Mutational analysis of a minibinder against a bacterial Aha1-like protein

The target is a bacterial Activator of Hsp90 ATPase homologue 1/2-like C-terminal domain-containing protein.

Target sequence: MTMPITSVTKDPEKLSLTVVADFPVSQERLWAAWEDPRQLERFWGPPFAPATFTHHDFRTGGRAEYFLTGPNGEKWPNSWKFAAVNPIDFFEAEDGDGDDMPTSMTFTFETTATGSRMIHVTRFSSVEAMEKTIPGMEEGFRAAMPQLDALLEA

Starting binder sequence: SIPENVAKLVKAFDDPKLAVAVGTGVQVFAERGVEAGKTREDAAKEIVEHAKKVGANDKQLKAVTKAFKKIFDEMLAQYLAQ

Predicted starting complex, target first:
Amino acid sequence: MTMPITSVTKDPEKLSLTVVADFPVSQERLWAAWEDPRQLERFWGPPFAPATFTHHDFRTGGRAEYFLTGPNGEKWPNSWKFAAVNPIDFFEAEDGDGDDMPTSMTFTFETTATGSRMIHVTRFSSVEAMEKTIPGMEEGFRAAMPQLDALLEA
Amino acid sequence: SIPENVAKLVKAFDDPKLAVAVGTGVQVFAERGVEAGKTREDAAKEIVEHAKKVGANDKQLKAVTKAFKKIFDEMLAQYLAQ
């Protein structure tokens, strides 16, 4: 059981997946882990295929570019387009390659009584898209959030 | 080791998105299954179902089952040793 994730909710009527995770650090410290590509790459990727961020223009209209390094040394590229970046509070991203599944992702950050909270929402184009994408995405968050927690403890 | 066993499994996948989804799932499902006290066989059924949902073919499912049993047993041993 991962400690940071407190809920995972699938809503086929809204075509959304919501992941909520809590951390014992300030909202600003939590935001910094997403703002700094050297921190982001420490948790944004499975242990067997670590991420390397080569571009991280973390602003509205900017882009992130990264690759996962596979076990044979091959590079698996990915990118994000940032539809909105509101420092400390939230960002919204789309797949940088024009993949329409999912259609958007938001990460919202809040202060809580014991630290901070990340609320991730992914929106999908259809129930079919949800069924194909959510299993991998959900497990991706379950692998990534403990890595983020470990980074924040340092 | 667990990361090495997962890496061996994902080398058999040409599609990077599938490799990530299956490899991540194997790690998470083994961890959760051990923590929940599931048998290896019950946890293996769950990872096979997950692998099917993310698009693994029959040959890949056999590879998943074989690798998962090793990873589950290693995680169980680690869990019991703490």
């Amino acid at each position: 059981m991962t400690m940071p994730i407190t809920s995972v909710t699938k809503d086929p009527e809204k075509l959304s997946l919501t992941v909520v995770a809590d951390f014992p650090v300030s909202q600003e410290r939590l935001w910094a882990a997403w703002e700094d590509p050297r921190q982001l790459e420490r948790f944004w990727g499975p242990p067997f295929a670590p991420a390397t961020f080569t571009h991280h223009d973390f602003r509205t209209g900017g882009r992130a570019e990264y690759f996962l390094t596979g076990p044979n040394g091959e590079k698996w590229p990915n990118s994000w387009k940032f539809a909105a970046v509101n420092p400390i509070d939230f960002f919204e991203a789309e797949d940088g390659d024009g993949d329409d599944m999912p259609t958007s992702m938001t990460f919202t950050f809040e202060t809580t009584a014991t630290g901070s909270r990340m609320i991730h929402v992914t929106r999908f184009s259809s129930v079919e898209a949800m069924e194909k994408t959510i299993p991998g995405m959900e497990e991706g968050f379950r692998a990534a959030m403990p890595q983020l927690d470990a980074l924040l403890e340092a | 080791s667990i990361p090495e066993n997962v890496a061996k499994l994902v080398k058999a996948f040409d599609d990077p998105k599938l490799a990530v989804a299956v490899g991540t799932g194997v790690q998470v499902f083994a961890e959760r299954g051990v923590e929940a006290g599931k048998t290896r066989e019950d946890a293996a059924k769950e990872i096979v179902e997950h692998a099917k949902k993310v698009g693994a073919n029959d040959k890949q499912l056999k590879a998943v089952t074989k690798a998962f049993k090793k990873i589950f047993d290693e995680m169980l041993a680690q869990y019991l040793a703490q």

All structures and effects on binding described here come from computation, and none has been measured.

The first design combines p.Lys11Met, p.Gly23Pro, p.Val28Lys and p.Glu35Asp, which together are predicted to strongly disfavor binding. In the starting binder, Lys11 lies against target Pro71 and Asn72 and Val28 against target Arg142 and Ala143, while Gly23 and Glu35 only graze the target. The variant cannot be placed reliably. A proline inside helix 2 and a positive charge beside target Arg142 are both plausible causes, but neither is tested alone.

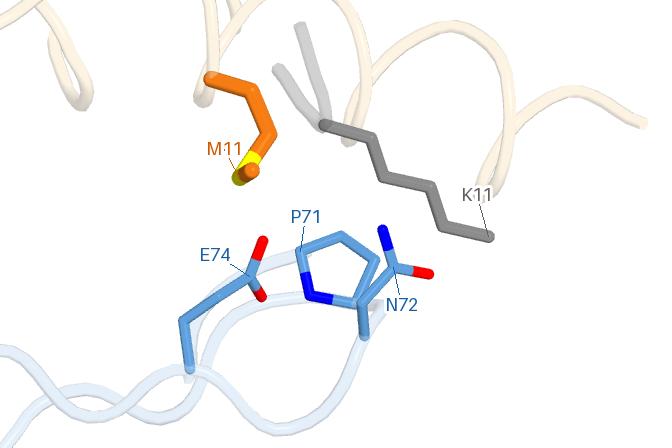
The p.Lys11Met site, with the old side chain in gray, the new one in orange, and target Pro71, Asn72 and Glu74 in blue. These views use one predicted model apiece and draw its polar contacts as dashes; only those that persist from model to model count as bonds in the text.

Variant p.Val6Thr behaves in the model as a severely compromised binder. Val6, in binder helix 1, rests on target Phe48, and with threonine no dependable complex emerges. The two side chains have nearly the same shape, which suggests that a hydroxyl is a poor substitute for a methyl group against this aromatic ring.

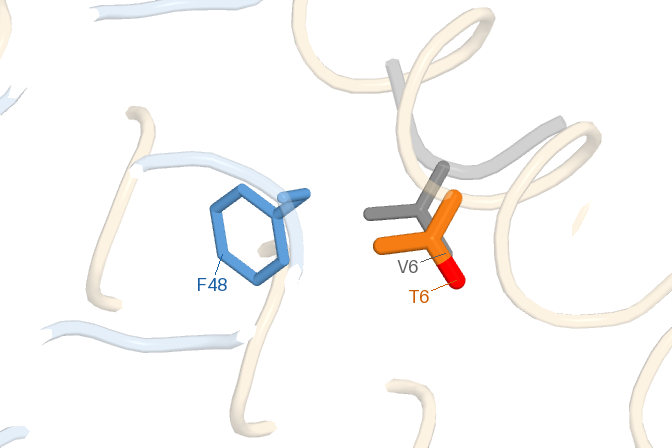
Binder p.Val6Thr with target Phe48.

The mutation p.His50Lys counts as a large loss for predicted binding. His50, in binder helix 3, contacts target Pro135 and Glu139, whereas the lysine variant has no well-defined binding mode. Although lysine could in principle pair with the glutamate, a charged group may be ill suited to covering the nonpolar proline ring.

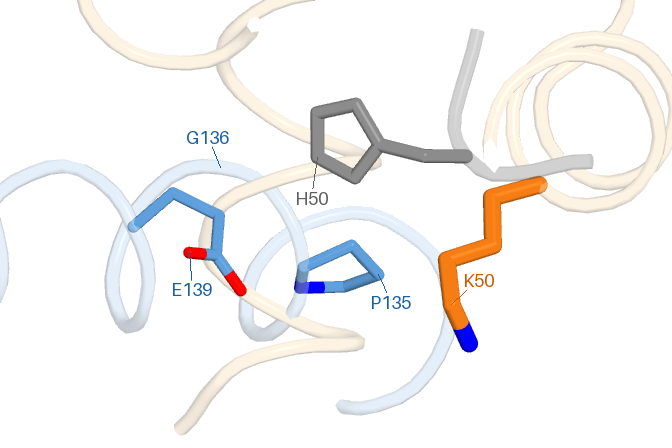
Binder p.His50Lys, overlaid on the parent pose, with target Pro135, Gly136 and Glu139.

The p.Glu35Arg variant shows greatly reduced binding in the prediction. Glu35, in binder helix 2, only brushes target Met1, yet reversing its charge leaves the binder's position uncertain. So marginal a contact does not explain the result.

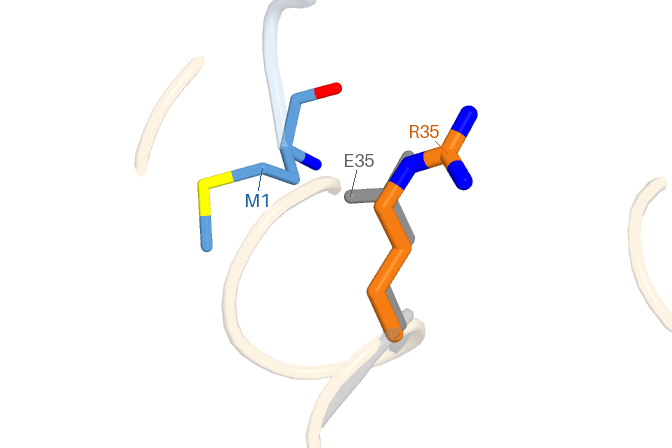
Binder p.Glu35Arg, overlaid on the parent pose, with target Met1.

For this binder, combining p.Ala7Glu, p.Lys11Met, p.His50Phe and p.Lys53Trp is expected to hinder binding severely. Binder Ala7 and Lys11 originally meet target Pro71, and binder His50 and Lys53 meet target Pro135. No reliable arrangement is found once both patches change. New charge at the first or aromatic bulk at the second may be responsible, and the starting binder remains the parent sequence.

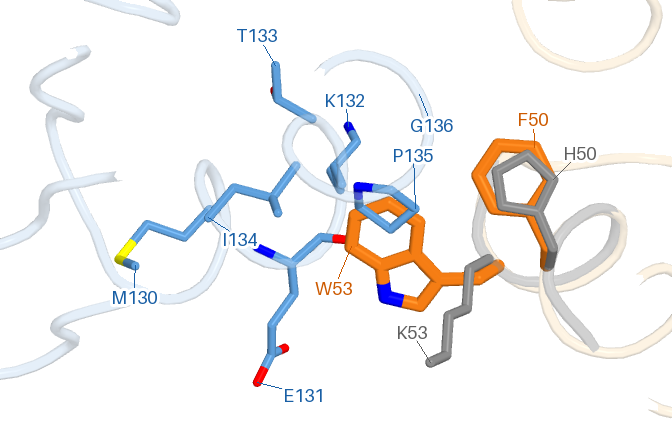
Binder p.Lys53Trp and p.His50Phe, overlaid on the parent pose, with target Met130 through Gly136.

Within helix 2 of the binder, p.Gln27Leu is predicted to strongly favor binding. Glutamine scarcely reaches target Pro47 and Phe48, whereas leucine packs against both, probably because a nonpolar side chain better matches this hydrophobic loop. Helix 1 also adjusts: the binder Ala7 backbone gains a hydrogen bond to target Asn72, binder Val10 exchanges target Phe48 for Trp76, and binder Lys11 leaves target Pro71. This design becomes the parent sequence.

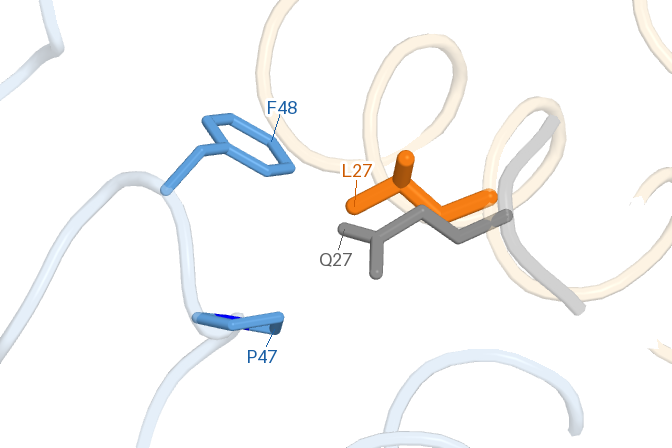
Binder p.Gln27Leu with target Pro47 and Phe48.

Variant p.Val20Tyr is modelled as a much weaker binder. Val20, in binder helix 2, sits against target Pro46 and Trp76. Tyrosine keeps Pro46 but trades Trp76 for target Leu68 and Gly140. Some contacts form elsewhere, but the hydrogen bond to target Asn72 disappears, as does the packing of binder Val10 on target Trp76 and binder Val54 on target Pro135. The large ring appears to shift the way the whole binder sits.

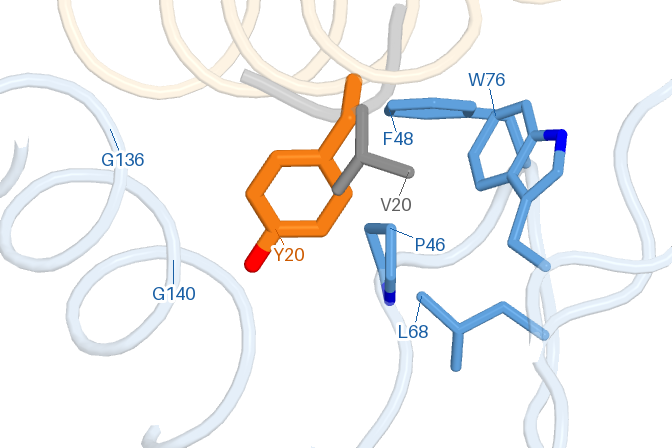
Binder p.Val20Tyr with target Pro46, Phe48, Leu68, Trp76, Gly136 and Gly140.

The mutation p.Gly23Val counts as a gain for predicted binding. Glycine at this helix 2 position offers target Phe48 almost no surface, while valine packs against the ring. Binder Val10 also regains Phe48, although binder Ala19 loses target Trp76 and binder Leu27 loses target Pro47. Fuller burial of the phenylalanine probably outweighs these losses, and the mutation is carried forward.

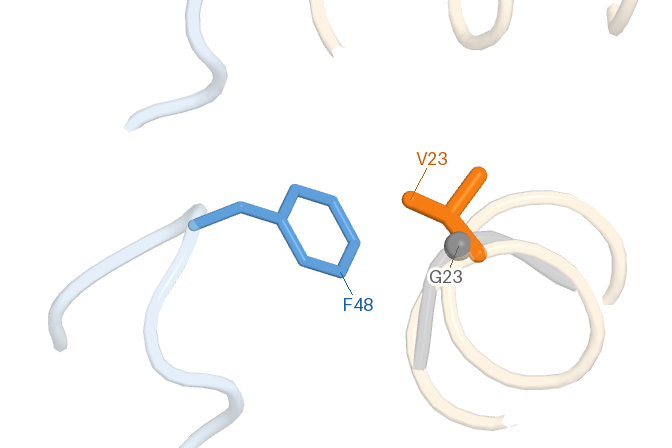
Binder p.Gly23Val with target Phe48.

The p.Arg32Val variant shows essentially unchanged predicted binding. In the current parent sequence, Arg32 of helix 2 makes only a glancing contact with target Arg142, and valine makes a similarly faint one with target Met1. Neither seems to contribute much in this setting, and arginine stays.

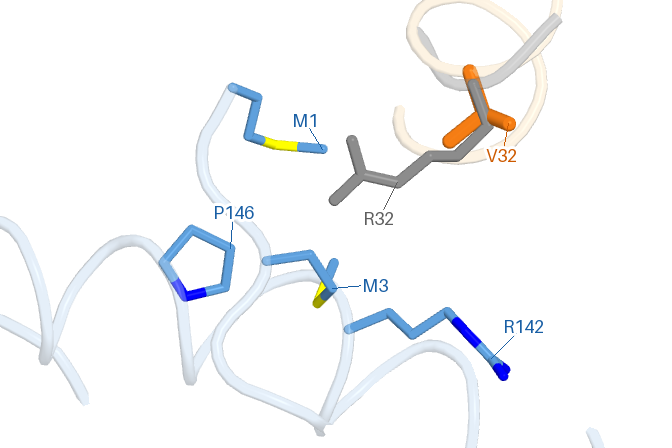
Binder p.Arg32Val with target Met1, Met3, Arg142 and Pro146.

Together, p.Asn5Asp, p.Val28Met, p.Ala44Leu and p.His50Leu help binding in the model. Binder Met28 keeps the contacts that valine makes with target Arg142 and Ala143 and extends along the same helix to Glu139. Binder Leu50 gives up target Glu139 but stays on Pro135, a reasonable partner for an aliphatic side chain. Binder positions 5 and 44 make no persistent target contact before or after. The longer reach of methionine may contribute, but the effects cannot be separated, and all four mutations enter the parent sequence.

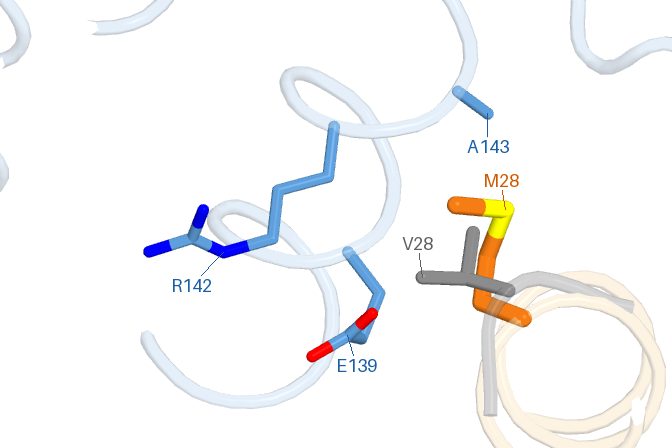
Binder p.Val28Met with target Glu139, Arg142 and Ala143.

Within the binding face of helix 2, p.Thr24Asp is predicted to strongly disfavor binding. Binder Thr24 lies against target Glu139, and the aspartate variant finds no convincing position on the target. Repulsion between the carboxylates, along with the cost of burying a charge, is a likely reason.

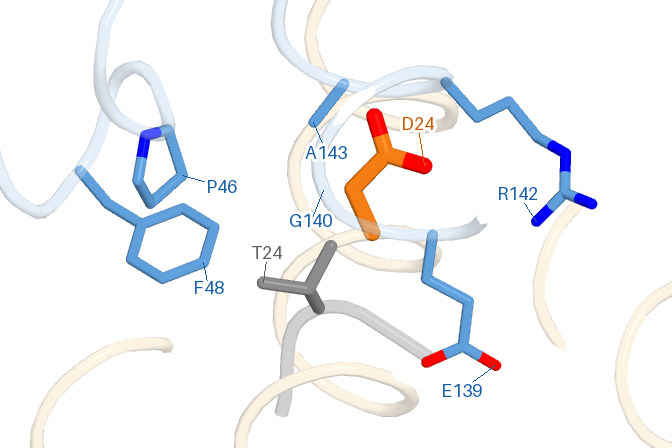
Binder p.Thr24Asp with target Pro46, Phe48, Glu139, Gly140, Arg142 and Ala143.

Variant p.Ala7Met behaves computationally as a binder roughly equivalent to the parent sequence. Like alanine, methionine at this helix 1 position touches target Pro71 and forms a backbone hydrogen bond to target Asn72. Its additional packing on Asn72 brings no evident benefit, so alanine is kept.

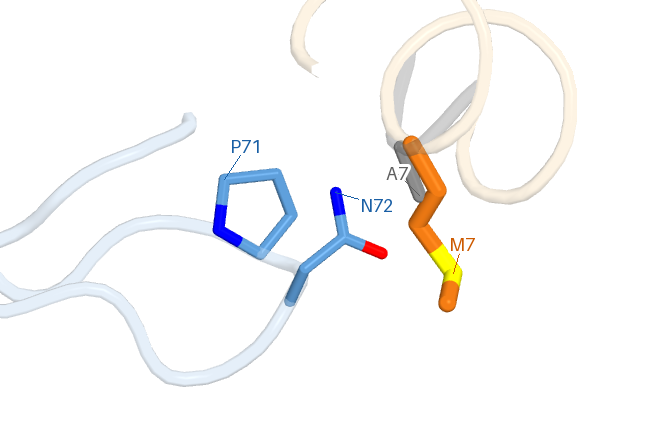
Binder p.Ala7Met with target Pro71 and Asn72.

The set p.Ala7Leu, p.Lys17His, p.Val23His and p.Arg32Tyr amounts to a large loss for predicted binding. In the parent sequence, Ala7 meets target Pro71 and Asn72, Val23 covers target Phe48, Lys17 forms a salt bridge with target Asp99, and Arg32 now forms another with target Glu139. The variant yields no trustworthy complex. Removing both positive charges could account for this, as could placing polar histidine against Phe48.

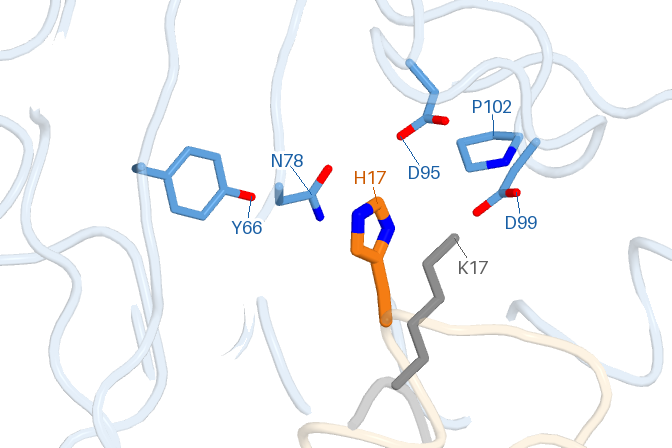
Binder p.Lys17His with target Tyr66, Asn78, Asp95, Asp99 and Pro102.

The variant carrying p.Ala21His, p.Thr24Phe, p.Leu27Met and p.Val54Gly shows sharply reduced predicted binding. Beforehand, binder Ala21 skims target Gly136, and binder Thr24, Leu27 and Val54 rest on target Glu139, Phe48 and Pro135, respectively. Afterwards the binding geometry is unresolved. The rings at positions 21 and 24 may crowd the target helix, while glycine removes a packing side chain and may loosen binder helix 3.

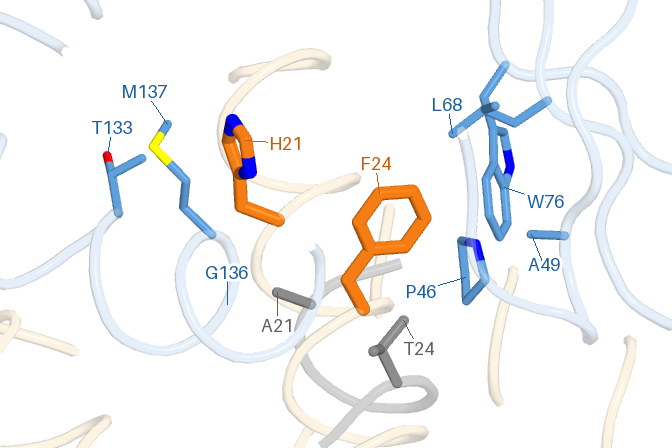
Binder p.Thr24Phe and p.Ala21His with target Pro46, Ala49, Leu68, Trp76, Thr133, Gly136 and Met137.

For this binder, p.Asp14Glu, p.Lys38Glu, p.Glu41Asp and p.Asn57Ser are jointly computed to hinder binding greatly. Position 41 lies in helix 3 and the others in loops, and none consistently touches the target in either form. Binder Met28 loses its contact with target Glu139, but that hardly explains so large an effect.

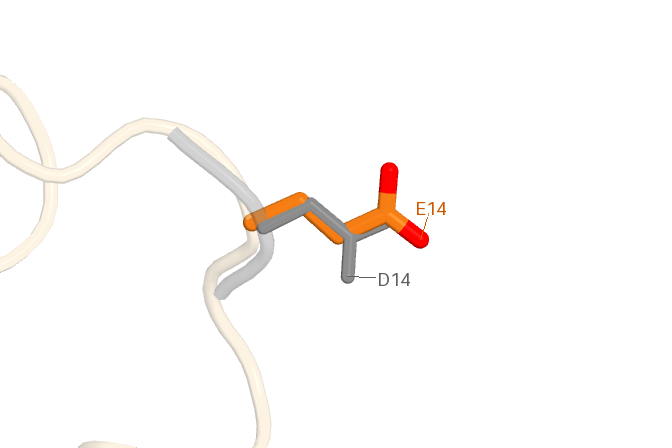
Binder p.Asp14Glu, with no target residue near enough to be drawn.

In the binding region of helix 2, p.Pro16Ile strongly disfavors modelled binding. Proline sits against target Trp76, and isoleucine reaches both Trp76 and target Leu68. Binder Ala21 also gains target Gly136, but binder Val20, Leu27 and Met28 lose target Trp76, Phe48 and Glu139, respectively. Extra bulk early in the helix seems to disturb packing along its length.

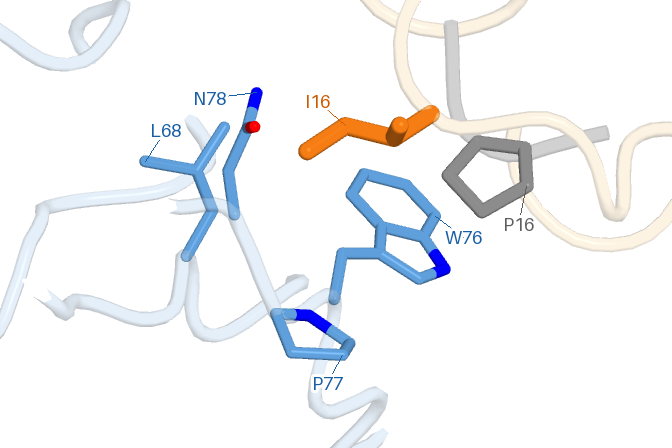
Binder p.Pro16Ile with target Leu68, Trp76, Pro77 and Asn78.

The variant with p.Val6Ala, p.Ala19Arg, p.Val20Phe and p.Met28Phe is predicted to be a badly compromised binder. In the parent sequence, Val6 covers target Phe48, Ala19 and Val20 share target Trp76, and Met28 lies along target Glu139, Arg142 and Ala143. No credible bound structure is obtained for the variant. An aromatic ring at position 20 recalls the tyrosine result, though any of the other mutations may share responsibility.

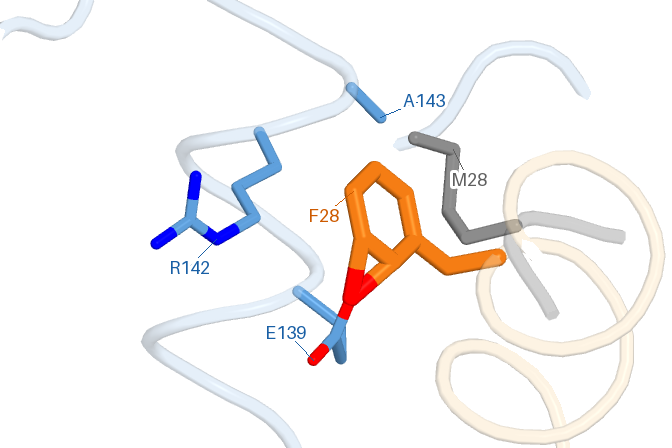
Binder p.Met28Phe with target Glu139, Arg142 and Ala143.

The mutation p.Thr24Leu counts as a major loss for expected binding. Leucine retains the contact of threonine with target Glu139 and adds target Pro46 and Phe48, but binder Val10 comes off Phe48 and binder Lys53 comes off target Pro135. Taken with the aspartate and phenylalanine designs, this suggests that position 24 needs a side chain that is both small and uncharged.

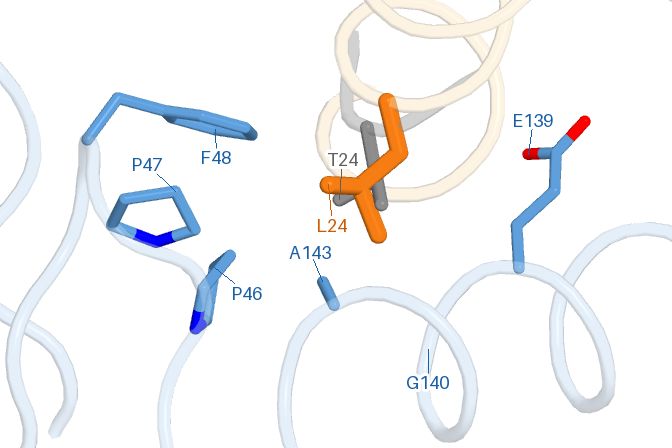
Binder p.Thr24Leu with target Pro46, Pro47, Phe48, Glu139, Gly140 and Ala143.

The p.Val23Ile variant shows about the same computed binding as the parent sequence. Isoleucine rests on target Phe48 as valine does, while binder Lys11 loses target Asn72. Either branched aliphatic residue appears to serve here, and valine is retained.

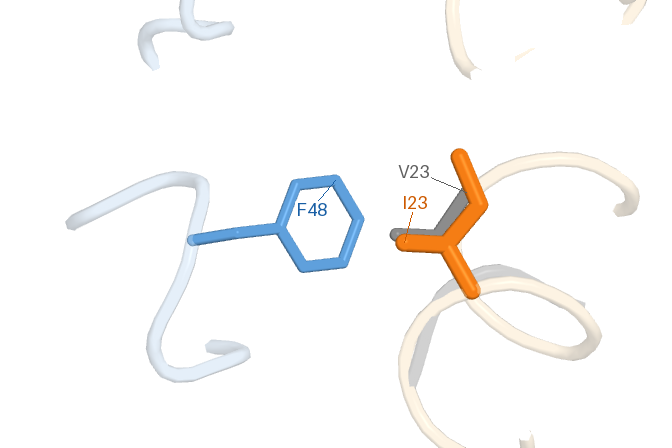
Binder p.Val23Ile with target Phe48.

The best design overall carries p.Asn5Asp, p.Gly23Val, p.Gln27Leu, p.Val28Met, p.Ala44Leu and p.His50Leu. It is predicted to bind far better than the starting binder, and its interface is modelled with confidence.

Final binder sequence: SIPEDVAKLVKAFDDPKLAVAVVTGVLMFAERGVEAGKTREDALKEIVELAKKVGANDKQLKAVTKAFKKIFDEMLAQYLAQ

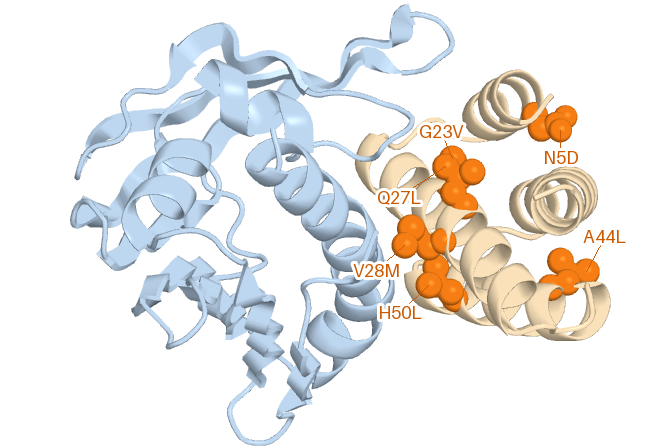
The final complex, with the target in pale blue, the binder in pale orange, and side chains that differ from the start as orange spheres.

The predictions favor, above all, aliphatic side chains around target Phe48, supplied by binder Val6, Val10, Leu27 and valine or isoleucine at position 23. Target Trp76 is met by the compact binder residues Val10, Pro16, Ala19 and Val20. Binder position 7 accepts alanine or methionine while its backbone bonds to target Asn72. Along the target helix, the favored design places small, neutral Thr24 together with Met28 and Phe29 against target Glu139, and Leu50, Lys53 and Val54 around target Pro135. Binder Lys17 pairs with target Asp99 and binder Arg32 with target Glu139, although Arg32 appears replaceable in an earlier parent sequence.

The predictions argue against a polar side chain at binder position 6, a negative charge at 24, lysine at 50 and added bulk at 16, 20 or 24, where new local contacts come at the expense of existing ones. Changes at or beyond the edge of the interface, such as arginine at binder position 35, can also be costly in the model and should not be assumed harmless.